# Editing a nanobody against a Brevibacillus DUF1257 protein

The starting design is a nanobody that rests its three binding loops (CDRs) and part of its framework against a DUF1257 domain-containing protein from Brevibacillus. All structures and binding effects described here are computed, not measured.

Target sequence: MSHFTRVPTQITDIEALKLACKRLDLQLLNNDYARGWQGQRILAPYVIRLKGAYDIALTRSGDGAFDLNADWSMGKNLENEVGEKGGRLIQTYGACVTHLVADKLGMNVEETVLDDGRIRFRLYPKTELNERLRY

Starting nanobody: EVQLQESGGGLVQAGGSLRLSCAASGSDLSRYPIGWYRQAPGKQREVVAVITPFGITLYVDSVKGRFTISRDNAKNTVYLQMNSLKPEDTAVYYCNVISLSDKTPDEWGKGTLVTVSS

This is the structural model for those sequences.
Amino acid sequence: MSHFTRVPTQITDIEALKLACKRLDLQLLNNDYARGWQGQRILAPYVIRLKGAYDIALTRSGDGAFDLNADWSMGKNLENEVGEKGGRLIQTYGACVTHLVADKLGMNVEETVLDDGRIRFRLYPKTELNERLRY
Amino acid sequence: EVQLQESGGGLVQAGGSLRLSCAASGSDLSRYPIGWYRQAPGKQREVVAVITPFGITLYVDSVKGRFTISRDNAKNTVYLQMNSLKPEDTAVYYCNVISLSDKTPDEWGKGTLVTVSS
Repeated sequence: MSHFTRVPTQITDIEALKLACKRLDLQLLNNDYARGWQGQRILAPYVIRLKGAYDIALTRSGDGAFDLNADWSMGKNLENEVGEKGGRLIQTYGACVTHLVADKLGMNVEETVLDDGRIRFRLYPKTELNERLRY
Repeated sequence: EVQLQESGGGLVQAGGSLRLSCAASGSDLSRYPIGWYRQAPGKQREVVAVITPFGITLYVDSVKGRFTISRDNAKNTVYLQMNSLKPEDTAVYYCNVISLSDKTPDEWGKGTLVTVSS
């Protein structure tokens, strides 16, 4: 594993990660190889298949969070597709966690992008229309 | 398993402030969404605020602008700062992990009582 390097994250929930990958138009694969520089590959429990040449291997740390293992130095497609050190993936995952939390609580969430690029979330009850549509 | 203990409740005049604490032992709270809930006499328990692992905070409309949820990872503690308290905020307040997995049953502590007098 000469060029695969580890980026630790707070990602723990596979369902939220599946949603984040879908939101970014990326495939999340089970028990597959992540592609690296010069044909290098590592087997991982989960792999994010990217559109370019290099992938992200997901492995759990001892505390249950996922590390993002990829050729971060040589894989320029990584920054384009998931942001620096996976920052766009991590932000998208955080948004998906927020939506899953709202769903668990039986509430809706509203996203607002602020002028500085931050995302504000608002939690509010479901409407009467949603109750009628349950029939 | 994560064990949570609520503290910081008490009697306060309307318009006053209190800071509630939710301290954990066992597991690292920074990896989970944490919610503050309250239960007024004769009513069902309701969520009032949530903090996610990435610091995103959520509030119900009745407390927005008055309550602030925060996290101190070094102390493995989540806080609820309650300002501009009203008599309708009187309740037992609970904290809990919001499990996105269906495997862990919900367990509730004793909570911490907040009484807001008019």

Numbering is sequential along each chain, without an antibody scheme. In CDR1, Arg31 forms a salt bridge with target Asp63. In CDR2, Phe54 lies against target Gln10, Ile90 and Tyr93, while Ile56 and Leu58 meet target Phe121 on a strand. CDR3 residues Ile98 and Leu100 cover the target's helical Val101, and framework Tyr37 and Val47 touch target Leu105.

Each variant is built from, and compared with, the best design so far, called the template.

## 1. What do Arg31Asn, Thr52Arg and Ser99Trp do?

Prediction: The calculation strongly disfavors them. No reliable pose emerges, so the cause is uncertain. Binder Thr52 sits by target Thr98, where a long, charged arginine may be hard to accommodate.

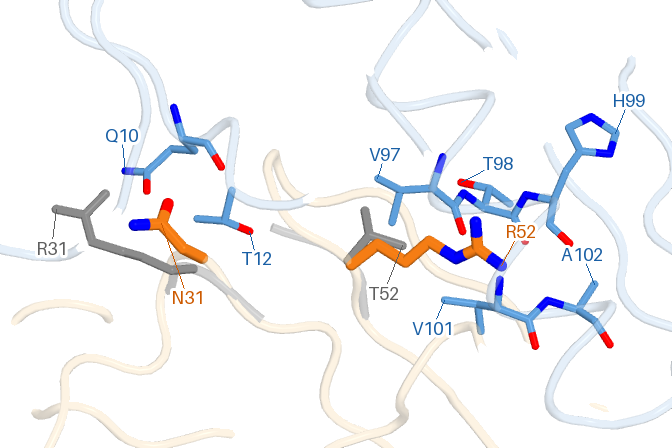
Arg31Asn and Thr52Arg, overlaid on the template's pose, with old side chains gray, new ones orange and target residues, including Gln10 and Thr98, blue. Here and below, any dashes link polar atoms that lie close in one sampled model; the discussion ignores those that don't recur across predictions.

## 2. How do Asp28Ser, Thr52Val and Asp102Gly fare?

Prediction: They are predicted to stabilize the complex, and this variant becomes the template. Binder Thr52 only grazes target Thr98, whereas Val52 packs against target Val97. Exchanging a hydroxyl for a methyl plausibly suits this nonpolar patch. Contacts at binder positions 28 and 102 change little, though either edit could contribute.

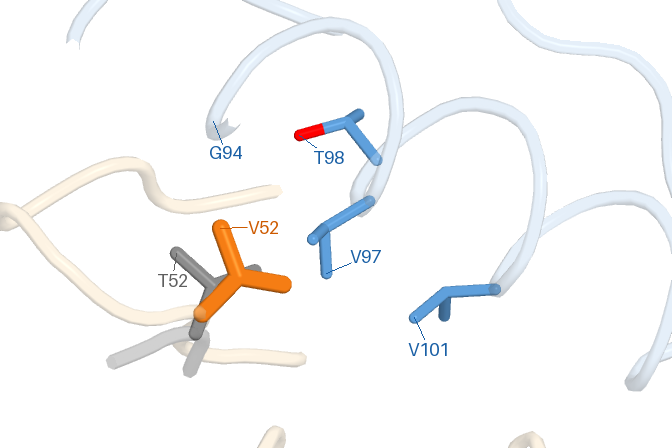
Thr52Val beside target Val97, Thr98 and Val101.

## 3. What follows from Pro33Arg and Thr104Ser?

Prediction: Predicted affinity is lower. Binder Arg33 keeps proline's contact with target Val101 and also reaches target Val97, which binder Val52 no longer covers. Arginine may displace a better nonpolar partner. Binder position 104 stays peripheral.

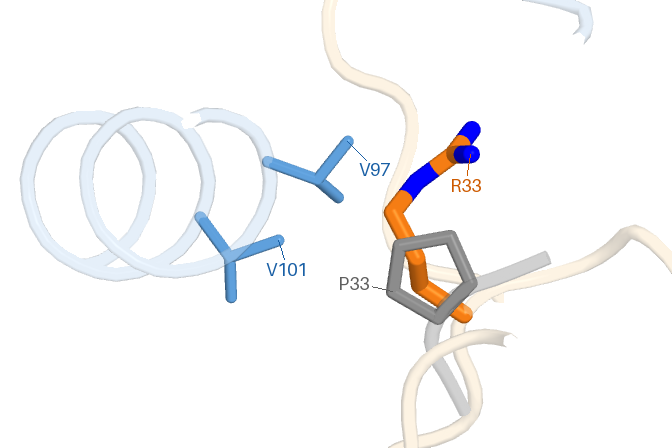
Pro33Arg with target Val97 and Val101.

## 4. What about Pro33Trp, Thr57Asn and Leu100Ile?

Prediction: These edits are predicted to destabilize the complex greatly. The variant cannot be placed with confidence. In the template, binder Pro33 and Leu100 both touch target Val101, so tryptophan may overcrowd a shared surface.

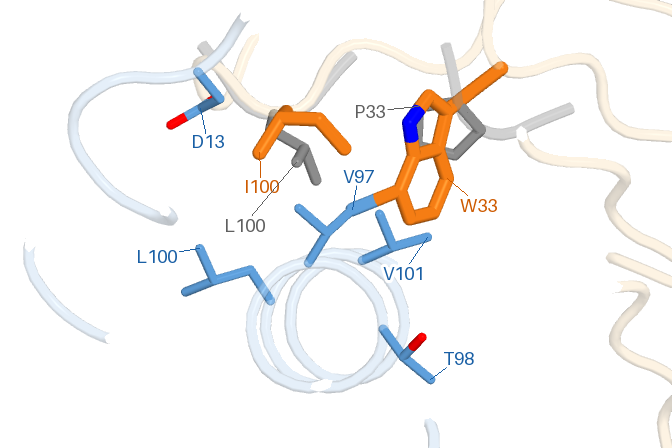
Leu100Ile and Pro33Trp near target Asp13, Val97 and Val101.

## 5. How do Val52Phe and Gly102Asp compare?

Prediction: The pair is disfavored by the calculation. Binder Phe52 extends beyond target Val97 to Thr98 and Val101, but binder Phe54 loses target Ile11 and binder Ile56 loses target Gly94. The ring may push its neighbors out of place. Binder Asp102 finds no lasting partner.

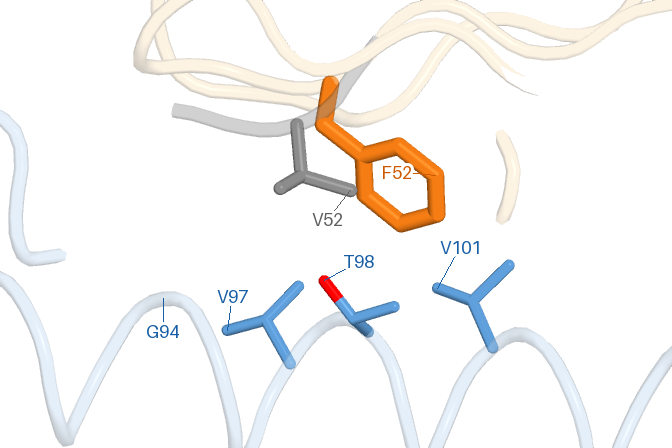
Val52Phe among target Gly94, Val97, Thr98 and Val101.

## 6. What happens with Arg31His and Ile56Asp?

Prediction: Predicted affinity falls. Binder His31 replaces the salt bridge to target Asp63 with a hydrogen bond. Binder Asp56 keeps target Phe121 but loses Gly94, and a carboxylate on this nonpolar surface probably pays for shedding water.

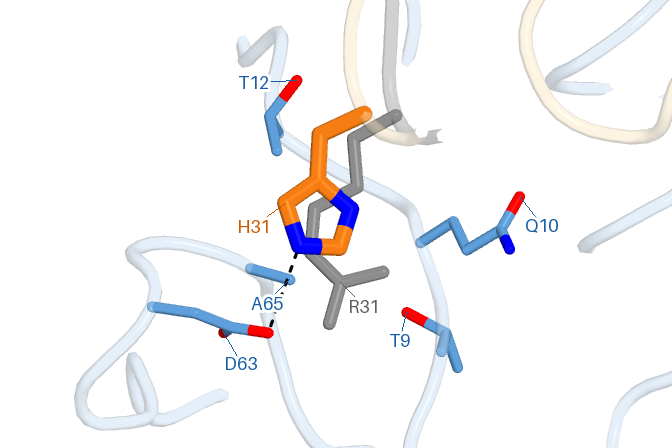
Arg31His with target Gln10, Thr12 and Asp63.

## 7. What do Arg31Ser and Thr57Ile do?

Prediction: Predicted affinity is about the same, and the template stays. Binder Ser31 gives up the salt bridge but touches target Gln10 and makes a backbone hydrogen bond to target Thr12. Binder Ser30 gains one to Gln10, and these may compensate. Binder Ile57 has no steady contact.

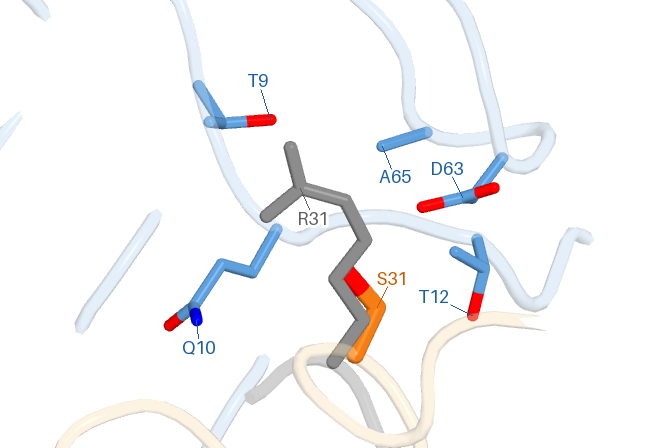
Arg31Ser beside target Gln10, Thr12 and Asp63.

## 8. How do Val50Ile and Leu58His fare?

Prediction: They are predicted to destabilize the complex. Binder Ile50 packs against target Val101 and Leu105, which valine only brushes. Binder His58 keeps leucine's partners and hydrogen-bonds to target Thr98, yet its polar ring may suit target Phe121 and Leu123 poorly. Either edit could be responsible.

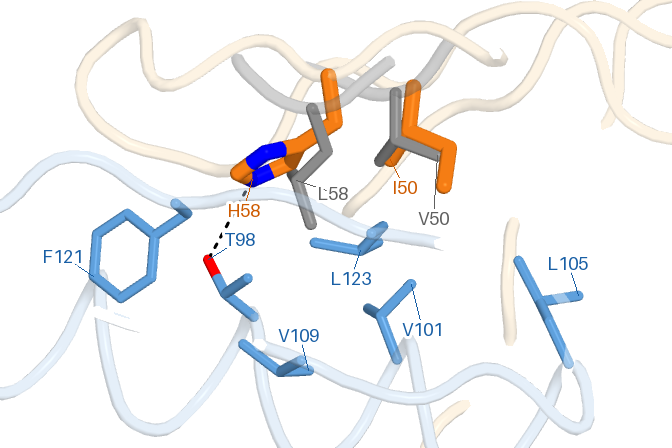
Leu58His and Val50Ile with target Thr98, Leu105, Phe121 and Leu123.

## 9. What follows from Phe54Lys and Leu58Phe?

Prediction: Predicted affinity is far lower. Binder Lys54 retains target Ile90 but loses Gln10, Ile11 and Tyr93, including the backbone hydrogen bond to Gln10. Binder Phe58 keeps leucine's partners. Replacing the ring at 54 with a flexible, charged chain seems the likelier cause, though it is not isolated.

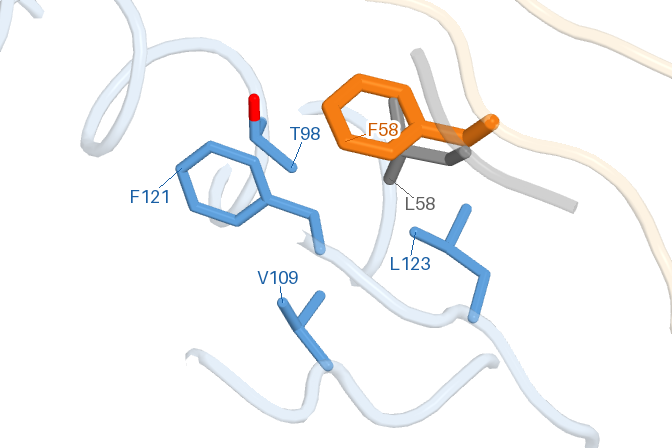
Leu58Phe against target Thr98, Phe121 and Leu123.

## 10. What about Val50Ile with Ile98Phe?

Prediction: The calculation disfavors this combination. Binder Ile50 again meets target Val101 and Leu105, while binder Phe98 keeps isoleucine's partners. Elsewhere, binder Val47 loses target Met107, and binder Asp61 loses its salt bridge to target Arg122. Added bulk may shift the framework.

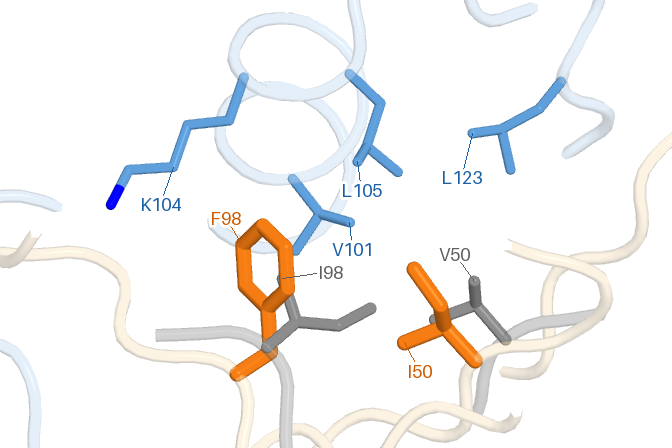
Ile98Phe and Val50Ile near target Val101, Lys104 and Leu105.

## 11. How do Ile98Val and Thr104Tyr compare?

Prediction: Lower predicted affinity results. Binder Ile98 packs against target Val101, Lys104 and Leu105, whereas the shorter valine merely skims Lys104. Binder Tyr104 makes no steady contact, so the cost plausibly comes from underfilling the space over the helix.

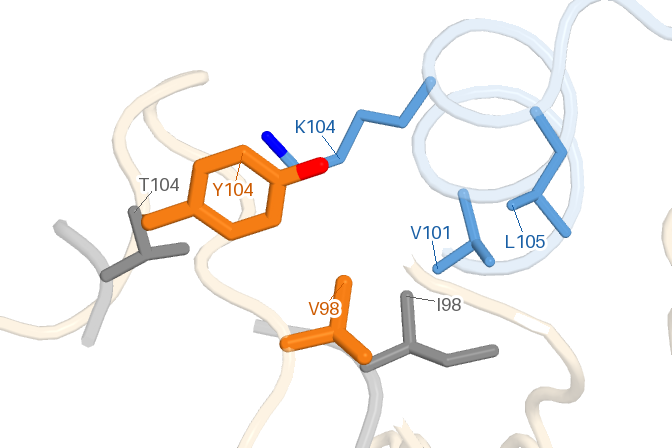
Ile98Val and Thr104Tyr with target Val101, Lys104 and Leu105.

## 12. What happens with Arg31Ile, Phe54Leu and Ser99Arg?

Prediction: The calculation shows little preference, so the template stands. Binder Ile31 keeps target Thr12 without the salt bridge. Binder Leu54 preserves the hydrogen bond to target Gln10 and packing on Ile90 and Tyr93, suggesting that another hydrophobic residue can serve. Binder Arg99 retains the backbone hydrogen bond to target Lys104.

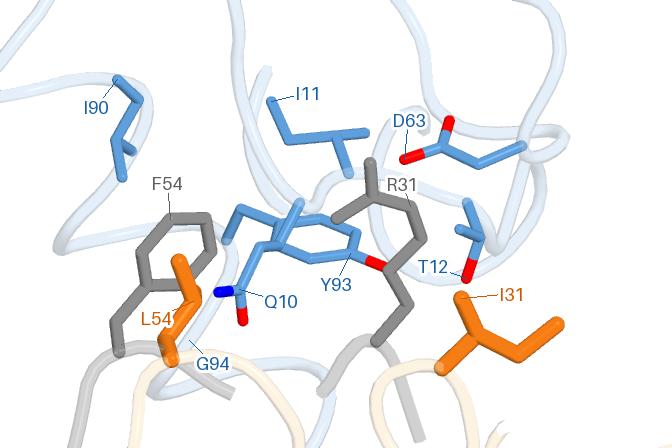
Phe54Leu and Arg31Ile among target Gln10, Thr12, Ile90 and Tyr93.

## 13. What do Tyr59Phe and Leu100Phe do?

Prediction: Predicted affinity hardly moves, and neither edit is kept. Binder Phe100 adds target Val97 to leucine's contacts, while binder Phe59 loses the backbone hydrogen bond with target Leu123. The changes may cancel, or both may matter little.

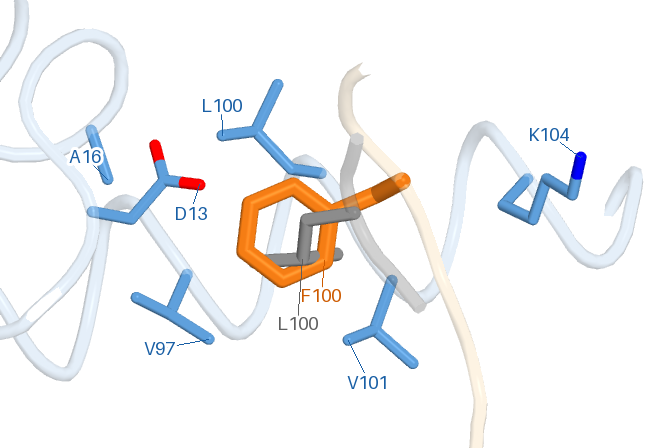
Leu100Phe beside target Asp13, Val97, Leu100 and Val101.

## 14. How do Thr57Leu and Tyr59Phe fare?

Prediction: Predicted stability is essentially unchanged, and the template remains. Binder Leu57, like threonine, only grazes target Phe121, which binder Leu58 stops packing against. Here binder Phe59 keeps the backbone bond with target Leu123, so that bond does not require tyrosine's hydroxyl.

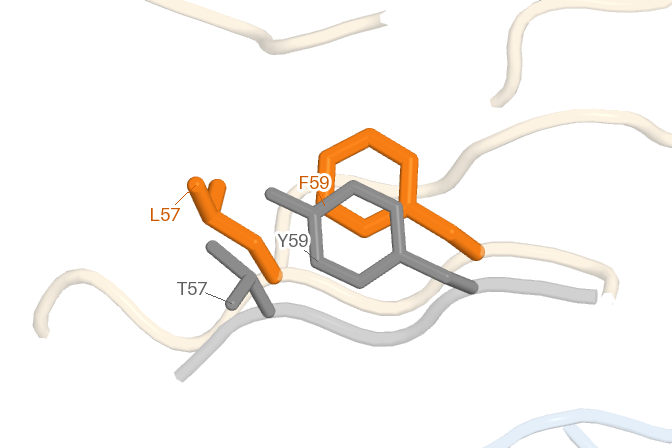
Tyr59Phe and Thr57Leu, with no target residue close enough to draw.

## 15. What follows from Arg31Ile and Pro33Asn?

Prediction: Predicted affinity is higher, and both edits enter the template. Binder Ile31 touches target Thr12 without a salt bridge, and binder Asn33 keeps target Val101. Binder Ser30 gains a backbone hydrogen bond to target Gln10, while binder Pro53 and Phe54 gain packing on target Gln10 and Thr9, respectively. Removing proline's constraint may let the loops settle closer, though neither edit is tested alone.

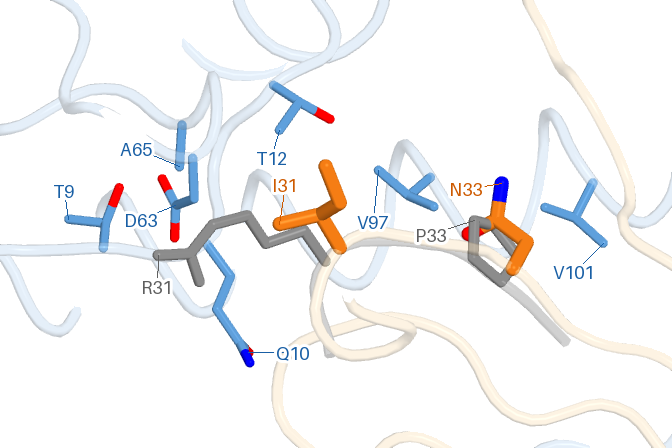
Arg31Ile and Pro33Asn with target Gln10, Thr12, Asp63 and Val101.

## 16. What about Ser30Gly, Asn33Thr and Leu100Ile?

Prediction: The set is disfavored by the calculation. The edited residues keep their partners, and binder Ile100 adds target Val97, but binder Ile98 loses target Lys104. Branching near the backbone may shift CDR3, although the contacts single out no edit.

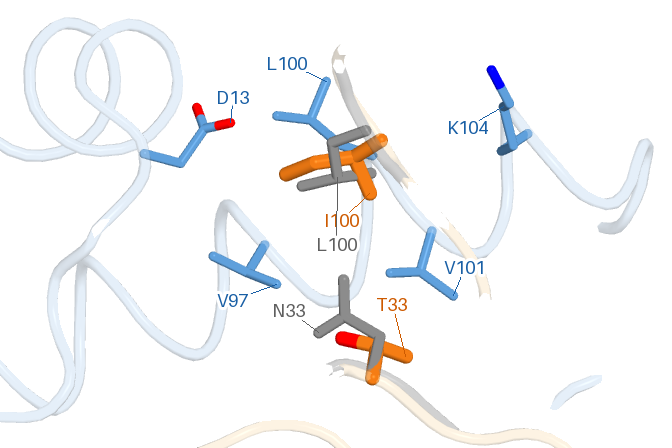
Leu100Ile and Asn33Thr near target Val97, Val101 and Lys104.

## 17. How do Ile98Leu and Lys103Tyr compare?

Prediction: Together they are predicted to destabilize the complex. Binder Leu98 keeps isoleucine's partners, binder Tyr103 loses a marginal contact with target Lys104, and binder Phe54 loses target Thr9. These small changes offer no clear explanation.

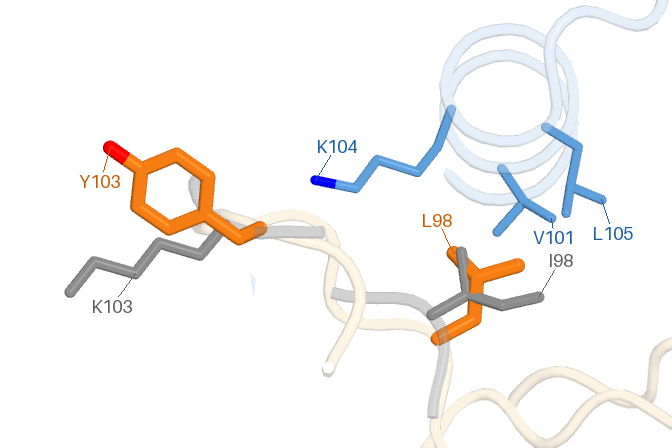
Ile98Leu and Lys103Tyr beside target Val101, Lys104 and Leu105.

## 18. What happens with Asn33His, Tyr59Ile and Leu100Ile?

Prediction: Predicted affinity drops. Binder His33 gains a hydrogen bond to target Asp13, and binder Ile100 reaches target Val97. However, binder Ile59 loses the backbone bond with target Leu123, while binder Leu58 and Ile98 lose target Phe121 and Lys104, respectively. Those losses may outweigh the gains.

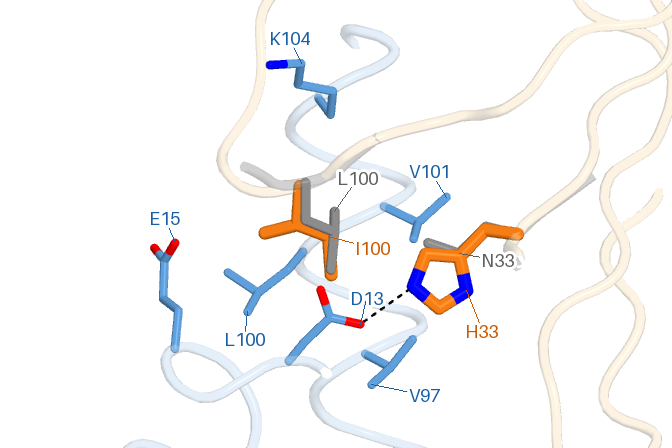
Leu100Ile and Asn33His with target Asp13, Val97 and Val101.

## The resulting design

Variant 15 is the best overall, carrying Asp28Ser, Arg31Ile, Pro33Asn, Thr52Val and Asp102Gly. Its predicted affinity is far higher than the starting design's, and its interface is modelled with moderate confidence.

Final sequence: EVQLQESGGGLVQAGGSLRLSCAASGSSLSIYNIGWYRQAPGKQREVVAVIVPFGITLYVDSVKGRFTISRDNAKNTVYLQMNSLKPEDTAVYYCNVISLSGKTPDEWGKGTLVTVSS

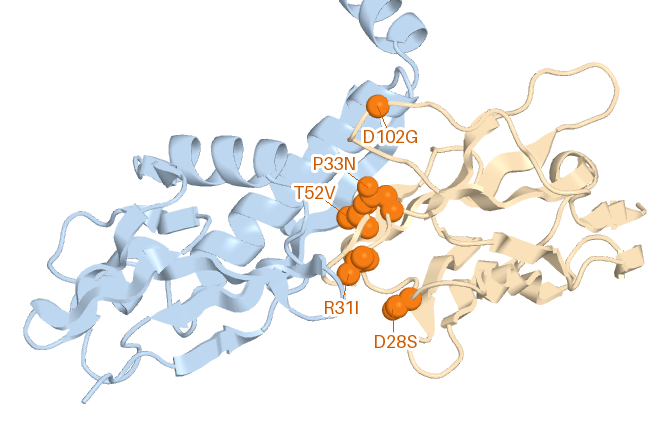
The final complex, with the target pale blue, the binder pale orange and side chains that differ from the start as orange spheres.

## What this target wants from a binder

The predictions favor closely fitted hydrophobic side chains over the target's helix and neighboring strand. Binder Val52 covers target Val97, binder Ile56 and Leu58 meet target Phe121, and binder Ile98 spans target Val101, Lys104 and Leu105. Phenylalanine or leucine appears acceptable at binder position 54, against target Ile90 and Tyr93, and at binder position 100. Backbone hydrogen bonds to target Gln10, Lys104 and Leu123 complete the interface.

In CDR1, the calculation favors Ile31 paired with Asn33, and the salt bridge to target Asp63 appears dispensable.

Disfavored variants put charge at binder positions 52, 54 or 56, add bulk at 50 or 52, place large side chains at 33, replace Leu58 or Ile98, or use isoleucine at 100. Because edits always come in groups, these cautions are inferences. Overall, the predictions favor new contacts that leave the main packing intact.